The starting design was a 63-residue helical minibinder that lay with its first two helices against an SRPBCC family protein from Chloroflexota. All structures and outcomes described here were computed, and none was measured in an experiment.

Target sequence: MQHLSESITINASPEAIWKLLTTPDLILQWFAGIDSVQASPDYPAVGSQISGSYKVLGVELRATQTVQEIQPNSAIHYTLEGLVTGTQRWQLSETNDGVRLSVSMDYNLSGGVLGKLAEPAVHQVNLNNAKQSLANIKAMAER

Starting design: SIFKKIVAVLVENADDENLDEVIDDFLDQLEDAAEEEGVASPEELEEVKAYARRLVAERKARQ

A model of the two together, with the target as the first chain:
Amino acid sequence: MQHLSESITINASPEAIWKLLTTPDLILQWFAGIDSVQASPDYPAVGSQISGSYKVLGVELRATQTVQEIQPNSAIHYTLEGLVTGTQRWQLSETNDGVRLSVSMDYNLSGGVLGKLAEPAVHQVNLNNAKQSLANIKAMAER
Amino acid sequence: SIFKKIVAVLVENADDENLDEVIDDFLDQLEDAAEEEGVASPEELEEVKAYARRLVAERKARQ
Repeated sequence: MQHLSESITINASPEAIWKLLTTPDLILQWFAGIDSVQASPDYPAVGSQISGSYKVLGVELRATQTVQEIQPNSAIHYTLEGLVTGTQRWQLSETNDGVRLSVSMDYNLSGGVLGKLAEPAVHQVNLNNAKQSLANIKAMAER
Repeated sequence: SIFKKIVAVLVENADDENLDEVIDDFLDQLEDAAEEEGVASPEELEEVKAYARRLVAERKARQ
């Protein structure tokens, strides 16, 4: 089980940041490393799905996220299915210095022994992409 | 090989302070998997180790 947790403080309203987090066309713009985004028509309703893919180790990795819980302008919780399995959580909280946007993810790769050997490399890419994605969201929200 | 690709991704993405540990942990896991599951020949394992040492050294030299 791999774990990441990253945060950034953004000088923008929770509503503006939430729009970026839950609009598929905007997600494609800020999500570092992602090649495609597809969302069900009812996204982000509970039970709806959003999928994305990215390339690591010369292989396309696809993850499908199902909305498990949502608090508008505050939090969204996904379960992850496919080659990547686990959970992903986004949370906004107001602070004295602005709005803190946090992302955390707990996951495994399928694929037996080879999947286990590849997890550390995939994790390093995911960690760097999460940091870049938070920076991209900040830049987009503060324009 | 897939294992060299994994090493290259690790060396490219790991933090300076974690680089040695991340690489050593991977090589240990690969050696165990080669012994237990036969995922790599002894010759391939040595090639991956040599490649890892070279990439780590090259990265440290650039800093």

The site was a largely nonpolar helical stretch of the target, with a loop carrying Leu57 beside it. On the binder's first helix, Phe3 touched target Leu114, while Ile6, Val9 and Leu10 together covered target Leu57, Ala118, Pro120 and Ala121. Binder Asn13 rested against target Gln124 and Val125 and hydrogen bonded to Asn128. From the second helix, Phe26 and Ala33 met target Leu117, and Glu37 met target Val113. Each variant was built on, and compared with, the best design so far, called the baseline.

The first variant changed binder Asn13 to Lys and Gln29 to Phe, and predicted affinity decreased. Phe29 made firmer contact with target Lys116 and Leu117 than glutamine had, but Lys13 lost target Val125 and the hydrogen bonds to Asn128. A short amide can both donate and accept hydrogen bonds, whereas lysine only donates from a long, flexible arm. That may explain the loss, although the mutations were not separated.

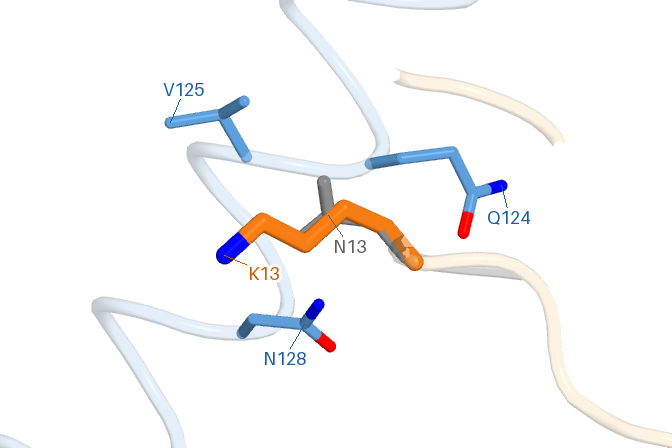
Asn13 to Lys near target Gln124, Val125 and Asn128, with the old side chain gray, the new one orange and target residues blue. Only one of the repeated predictions is pictured each time, with dashes for its possible hydrogen bonds; only those that persist from model to model count as bonds in the text.

With Ile2 to Leu and Leu30 to Gln, the modelled interface deteriorated sharply, and the binder could not be placed reliably. The original residues had only grazed target Leu57 and Leu117, respectively, so their contacts explained little. Possibly a polar glutamine disturbed the packing between the binder's own helices.

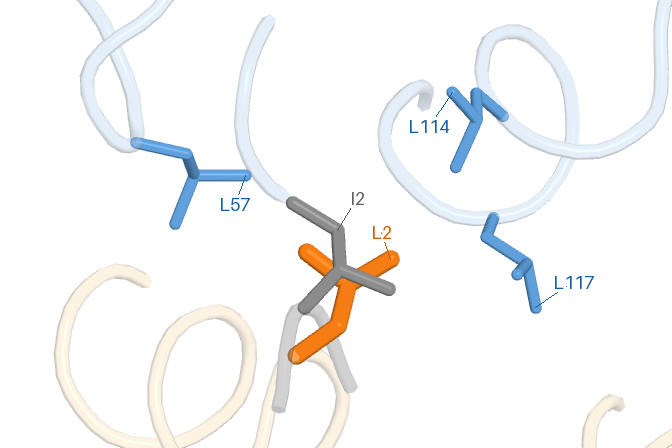
Ile2 to Leu, with target Leu57, Leu114 and Leu117.

Phe26 to Trp, alone on the second helix, greatly increased predicted affinity. Phenylalanine had simply leaned on target Leu117, while tryptophan hydrogen bonded to that residue's backbone. The indole ring offers an NH donor without giving up a broad aromatic face, which probably suited this nonpolar spot. Binder Ile6 traded target Leu57 for Ala121, and Asn13 lost target Val125 and a backbone hydrogen bond to Asn128. Trp26 entered the baseline.

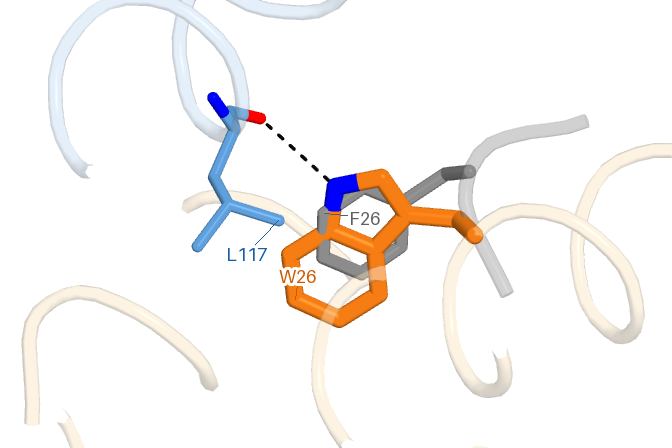
Phe26 to Trp beside target Leu117.

Next came Lys5 to Arg with Gln29 to Leu, and the modelled interface improved. Faint contacts became steady ones, with Arg5 lying against target Leu57 and Leu29 against target Leu117. Both pairings plausibly buried more nonpolar surface, arginine doing so with its hydrocarbon stem. Binder Phe3 switched from target Leu114 to Leu117, Ile6 returned from target Ala121 to Leu57, and Asn13 regained target Val125. Both mutations were kept, their separate shares unknown.

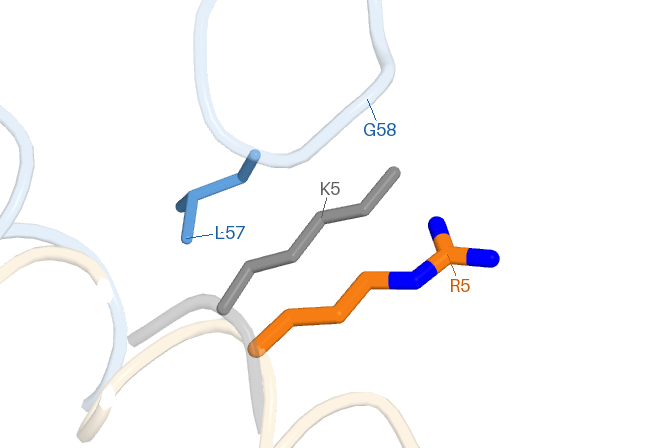
Lys5 to Arg, with target Leu57 and Gly58.

Predicted affinity decreased when Arg5 to Val was combined with Leu29 to Ile. Val5 still reached target Leu57, but Ile29 scarcely met target Leu117. Both new residues branch at the beta carbon, which changes their reach and is less favorable in a helix, so shape may have mattered as well as hydrophobicity.

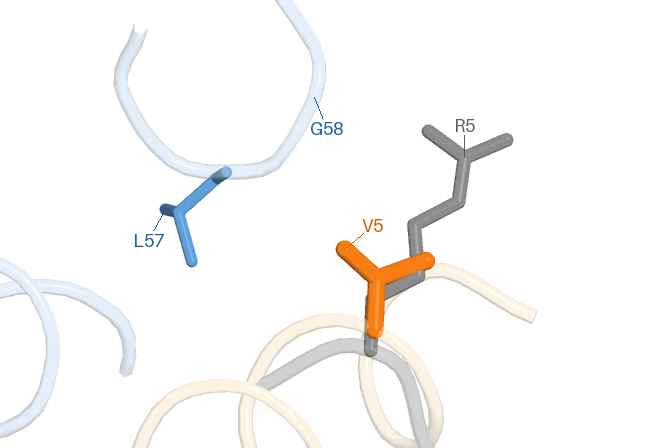
Arg5 to Val, with target Leu57 and Gly58.

A variant carrying Asp15 to Glu, Asn18 to Thr and Arg53 to Lys left predicted affinity about the same. In the loop after the first helix, the longer Glu15 formed a salt bridge with target Lys131, which aspartate had hardly reached. Binder positions 18 and 53 had no lasting target contact before or after. Exposed salt bridges compete with water and often yield little, and the baseline stayed as it was.

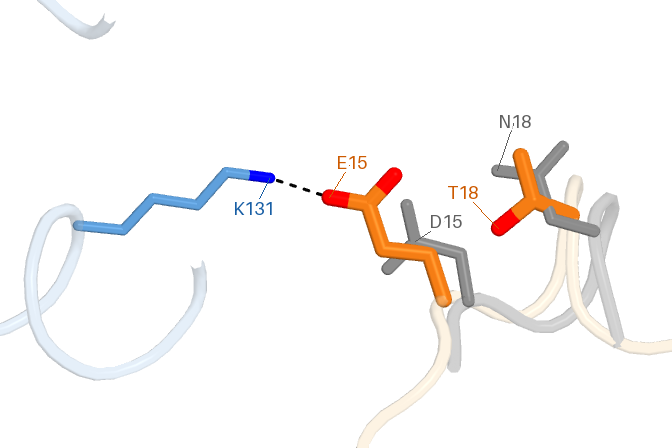
Asp15 to Glu and Asn18 to Thr, with target Lys131.

Phe3 to Leu, Ala14 to Ser and Leu29 to Thr together made the modelled interface deteriorate. Leu3 only brushed target Leu117, where phenylalanine had sat firmly. Thr29 kept that contact, and Ser14, like alanine, hardly touched target Gln124. Binder Trp26 also lost target Pro120, and Ala33 lost target Leu117. Smaller side chains seem to have thinned the cover around that leucine.

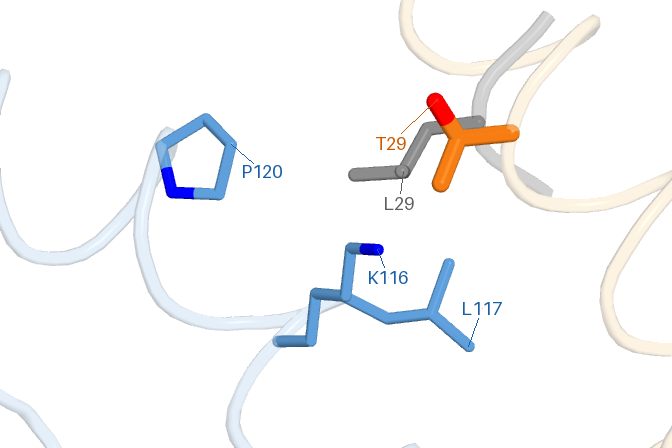
Leu29 to Thr, with target Lys116, Leu117 and Pro120.

The combination of Phe3 to Tyr, Asn13 to Leu and Ala14 to Leu decreased predicted affinity. Leu13 touched target Gln124, Val125 and Asn128 but could not replace the amide's hydrogen bonding, and Tyr3 loosened from target Leu117. Binder Trp26 and Ala33 again lost their contacts with target Pro120 and Leu117. New packing, of Leu14 on target Gln124 and Ile6 on target Ala121, apparently did not compensate.

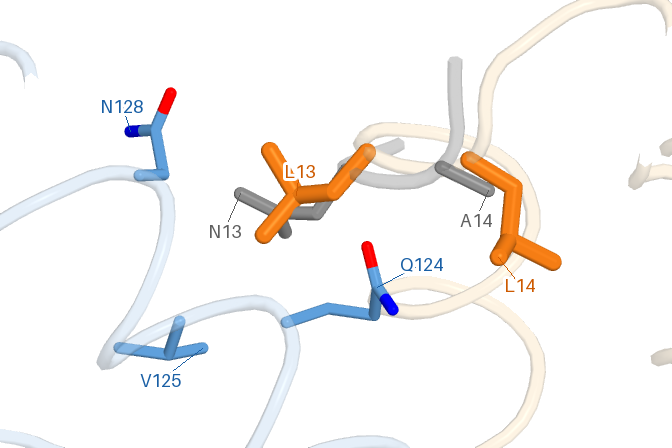
Asn13 to Leu and Ala14 to Leu, with target Gln124, Val125 and Asn128.

Ile6 to Met, Leu10 to Ala and Leu29 to Asn brought a large decrease in predicted affinity. Met6 lost target Leu57, Ala10 no longer reached target Ala121, and Asn29 left target Leu117 for Val113. The whole binder shifted, drawing Val9 off target Leu57 and Asn13 off target Gln124 and Val125. The original nonpolar side chains had probably helped hold the helices in register.

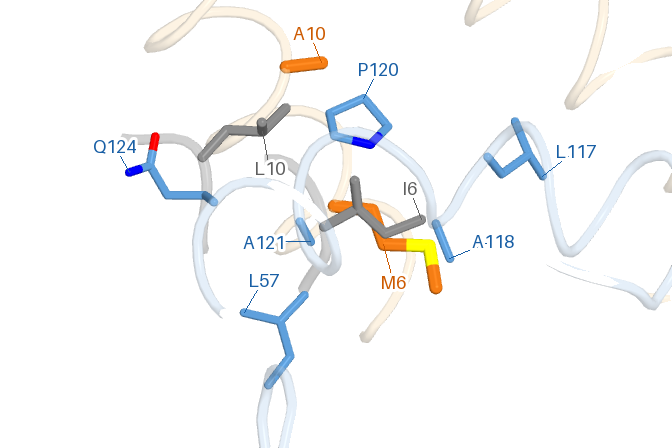
Ile6 to Met and Leu10 to Ala, with target Leu57, Leu117, Ala118, Pro120, Ala121 and Gln124.

The modelled interface deteriorated severely with Arg5 to Trp, Asn13 to Ile and Leu29 to Gln. No dependable arrangement emerged, so the new contacts could not be read. The variant removed the amide that bonded to target Asn128, put a polar group back beside target Leu117 and set a bulky ring near target Leu57. Any of these could have contributed.

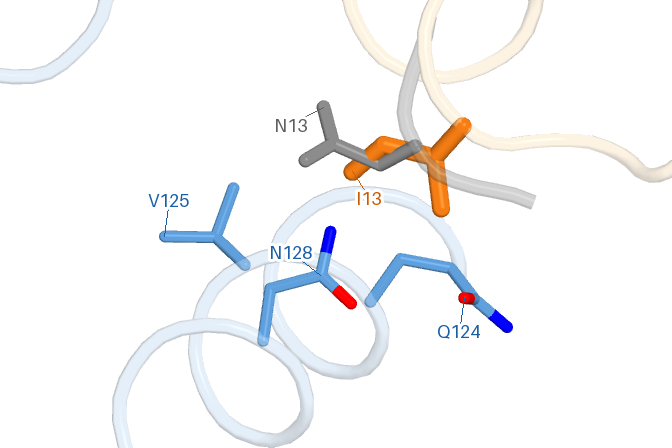
Asn13 to Ile, with target Gln124, Val125 and Asn128.

Val9 to Leu, on the first helix, made no appreciable difference to predicted affinity. Leucine kept valine's contacts with target Leu57 and Ala121 and extended to Val125. There seemed to be room for a larger aliphatic residue but no clear reward for it, so Val9 remained.

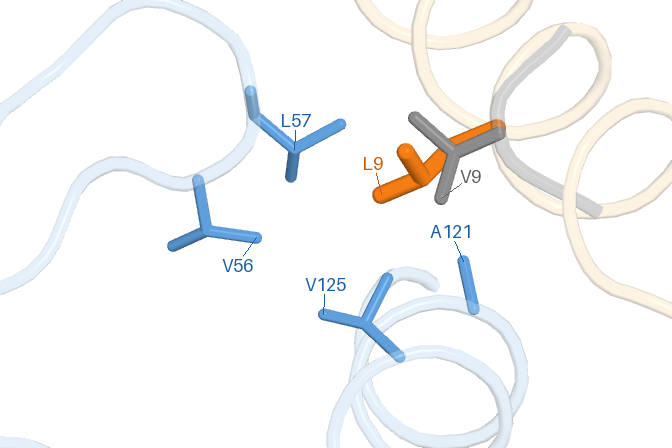
Val9 to Leu, with target Val56, Leu57, Ala121 and Val125.

Asp15 to Glu and Arg53 to Lys, now without the mutation at position 18, left the modelled interface about as good as the baseline's. Glu15 again paired with target Lys131, and binder position 53 stayed out of contact. This strengthened the inference that the salt bridge added little by itself.

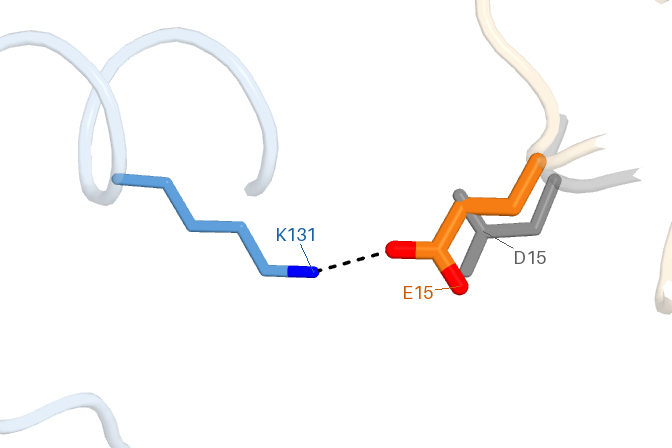
Asp15 to Glu, with target Lys131.

Predicted affinity was essentially unchanged by Tyr51 to Glu. Neither side chain, on the binder's third helix, made steady contact with the target, which probably explains why exchanging a ring for a charge mattered so little. The mutation was not retained.

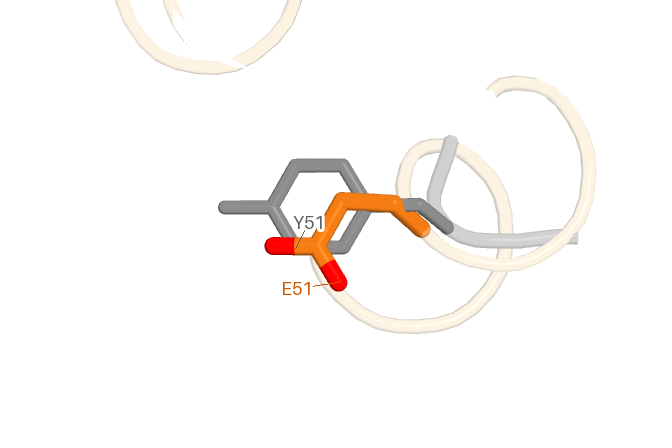
Tyr51 to Glu, with no target residue near enough to be drawn.

Pairing Leu10 to His with Leu29 to Ile decreased predicted affinity steeply. His10 still lay on target Pro120 and Ala121, and Ile29 on target Leu117, but binder Asn13 lost target Val125 and its hydrogen bonds to Asn128. A flat, polar imidazole may have fitted the proline and alanine poorly and displaced the end of the helix. Ile29 had also appeared in an earlier weakened variant, so histidine could not take all the blame.

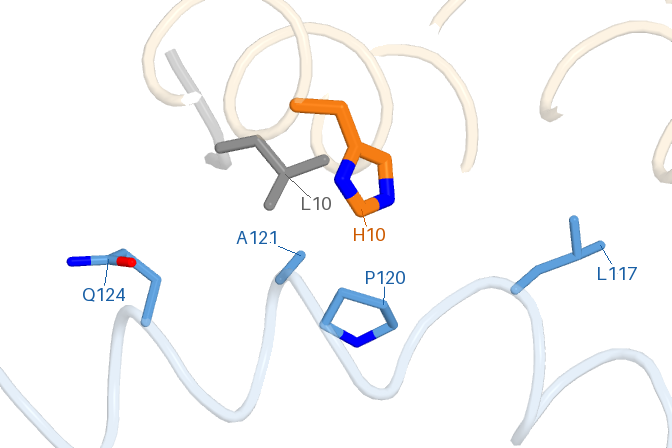
Leu10 to His, with target Leu117, Pro120, Ala121 and Gln124.

When Phe3 to Met, Leu10 to Tyr and Glu37 to Pro were introduced, the modelled interface deteriorated drastically, leaving no trustworthy placement. The original residues had contacted target Leu117, Pro120 with Ala121, and Val113, respectively. Tyrosine may have been too bulky at position 10, and proline, which lacks a backbone NH, may have distorted the second helix.

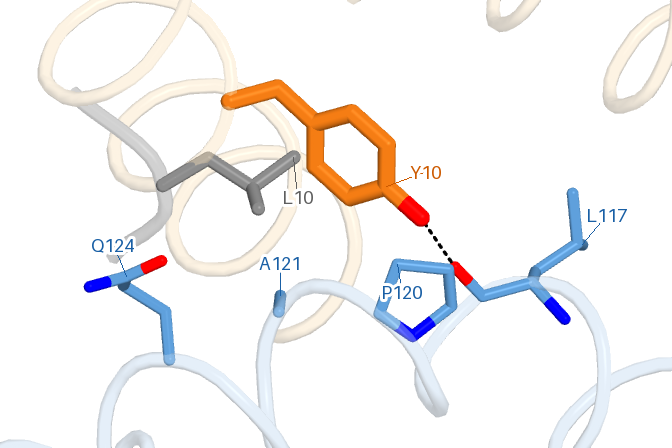
Leu10 to Tyr, with target Leu117, Pro120, Ala121 and Gln124.

The single mutation Val39 to Leu, in the loop after the second helix, caused a large drop in predicted affinity. Both residues touched target Val113, so the local contact did not explain it. Elsewhere, binder Phe3 moved from target Leu117 to Leu114, Ile6 moved from target Leu57 to Ala121, and Asn13 lost target Val125. One reading is that the extra bulk nudged the binder out of its seat.

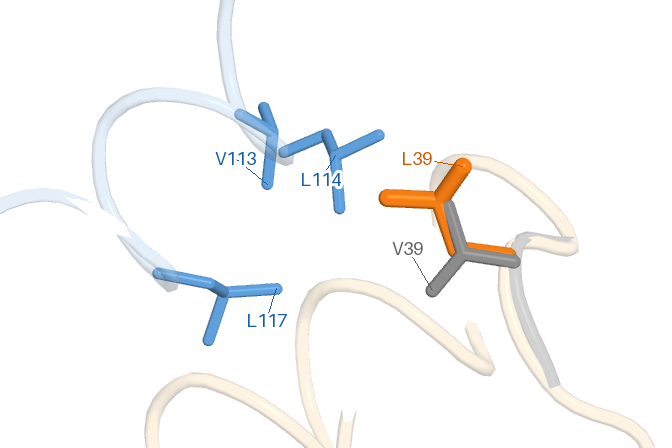
Val39 to Leu, with the old binder overlaid on the new pose and target Val113, Leu114 and Leu117 drawn.

With Leu10 to Ile, Asp15 to Glu and Val22 to Leu, predicted affinity increased. Ile10 preserved the contacts with target Pro120 and Ala121, Glu15 bridged to target Lys131, and Leu22 settled against target Gln124, which valine had only skimmed. Because variants containing Glu15 had twice been neutral, the gain more likely came from the aliphatic mutations, though neither was isolated. All three joined the baseline.

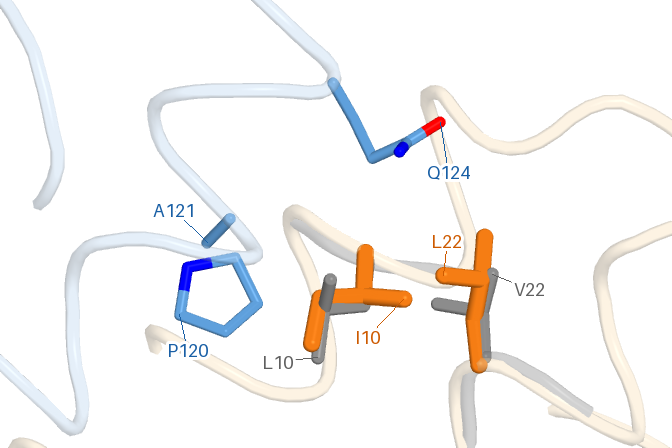
Leu10 to Ile and Val22 to Leu, with target Pro120, Ala121 and Gln124.

Ala14 to Phe, Glu15 to Arg and Leu29 to Arg made the modelled interface deteriorate greatly. Phe14 reached target Pro120, but Arg15 gave up the salt bridge, as expected for a positive charge facing target Lys131, and Arg29 kept only a glancing contact with target Leu117. Binder Phe3, Ile6 and Asn13 also lost target Leu117, Leu57 and Val125, respectively. Charge and bulk may both have unsettled the fit.

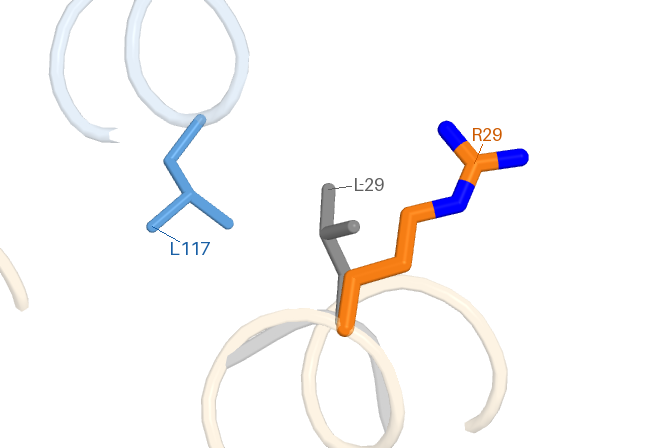
Leu29 to Arg beside target Leu117, with the old binder overlaid on the new pose.

The best design overall therefore carried Lys5 to Arg, Leu10 to Ile, Asp15 to Glu, Val22 to Leu, Phe26 to Trp and Gln29 to Leu. Its predicted affinity was far above the starting design's, and its interface was modelled with confidence.

Final design: SIFKRIVAVIVENAEDENLDELIDDWLDLLEDAAEEEGVASPEELEEVKAYARRLVAERKARQ

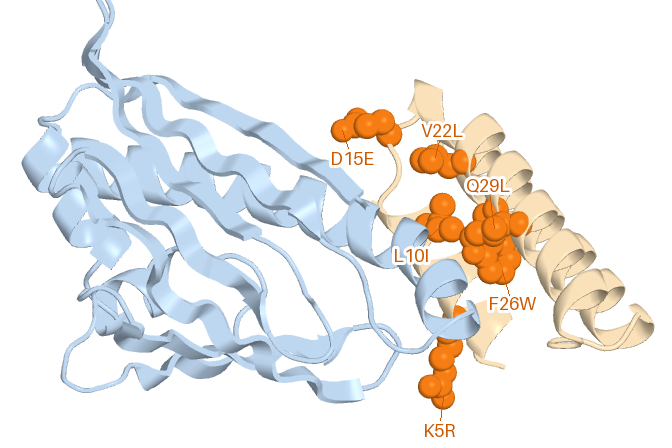
The final complex, with the target pale blue, the binder pale orange and the side chains that differ from the start as orange spheres.

The predictions favored a nonpolar enclosure of target Leu117, built from binder Phe3, Ile6, Leu29, Leu30 and Ala33. Tryptophan at position 26, bonding to that leucine's backbone and covering target Pro120, had the clearest individual support. Along the first helix they favored aliphatic residues at 6, 9 and 10 against target Leu57, Pro120 and Ala121, followed by asparagine at 13 to hydrogen bond with target Asn128. Leucine at 22 suited target Gln124, while Arg5 and Glu15 had weaker claims, since Arg5 made no steady contact in the final model and the salt bridge seemed to add little.

The predictions argued against enlarging binder Val39 to leucine. Less certainly, because these mutations came in groups, they also disfavored replacing Phe3 or Asn13, putting alanine or a polar ring at 10, and placing polar or charged side chains at 29 and 30 beside target Leu117.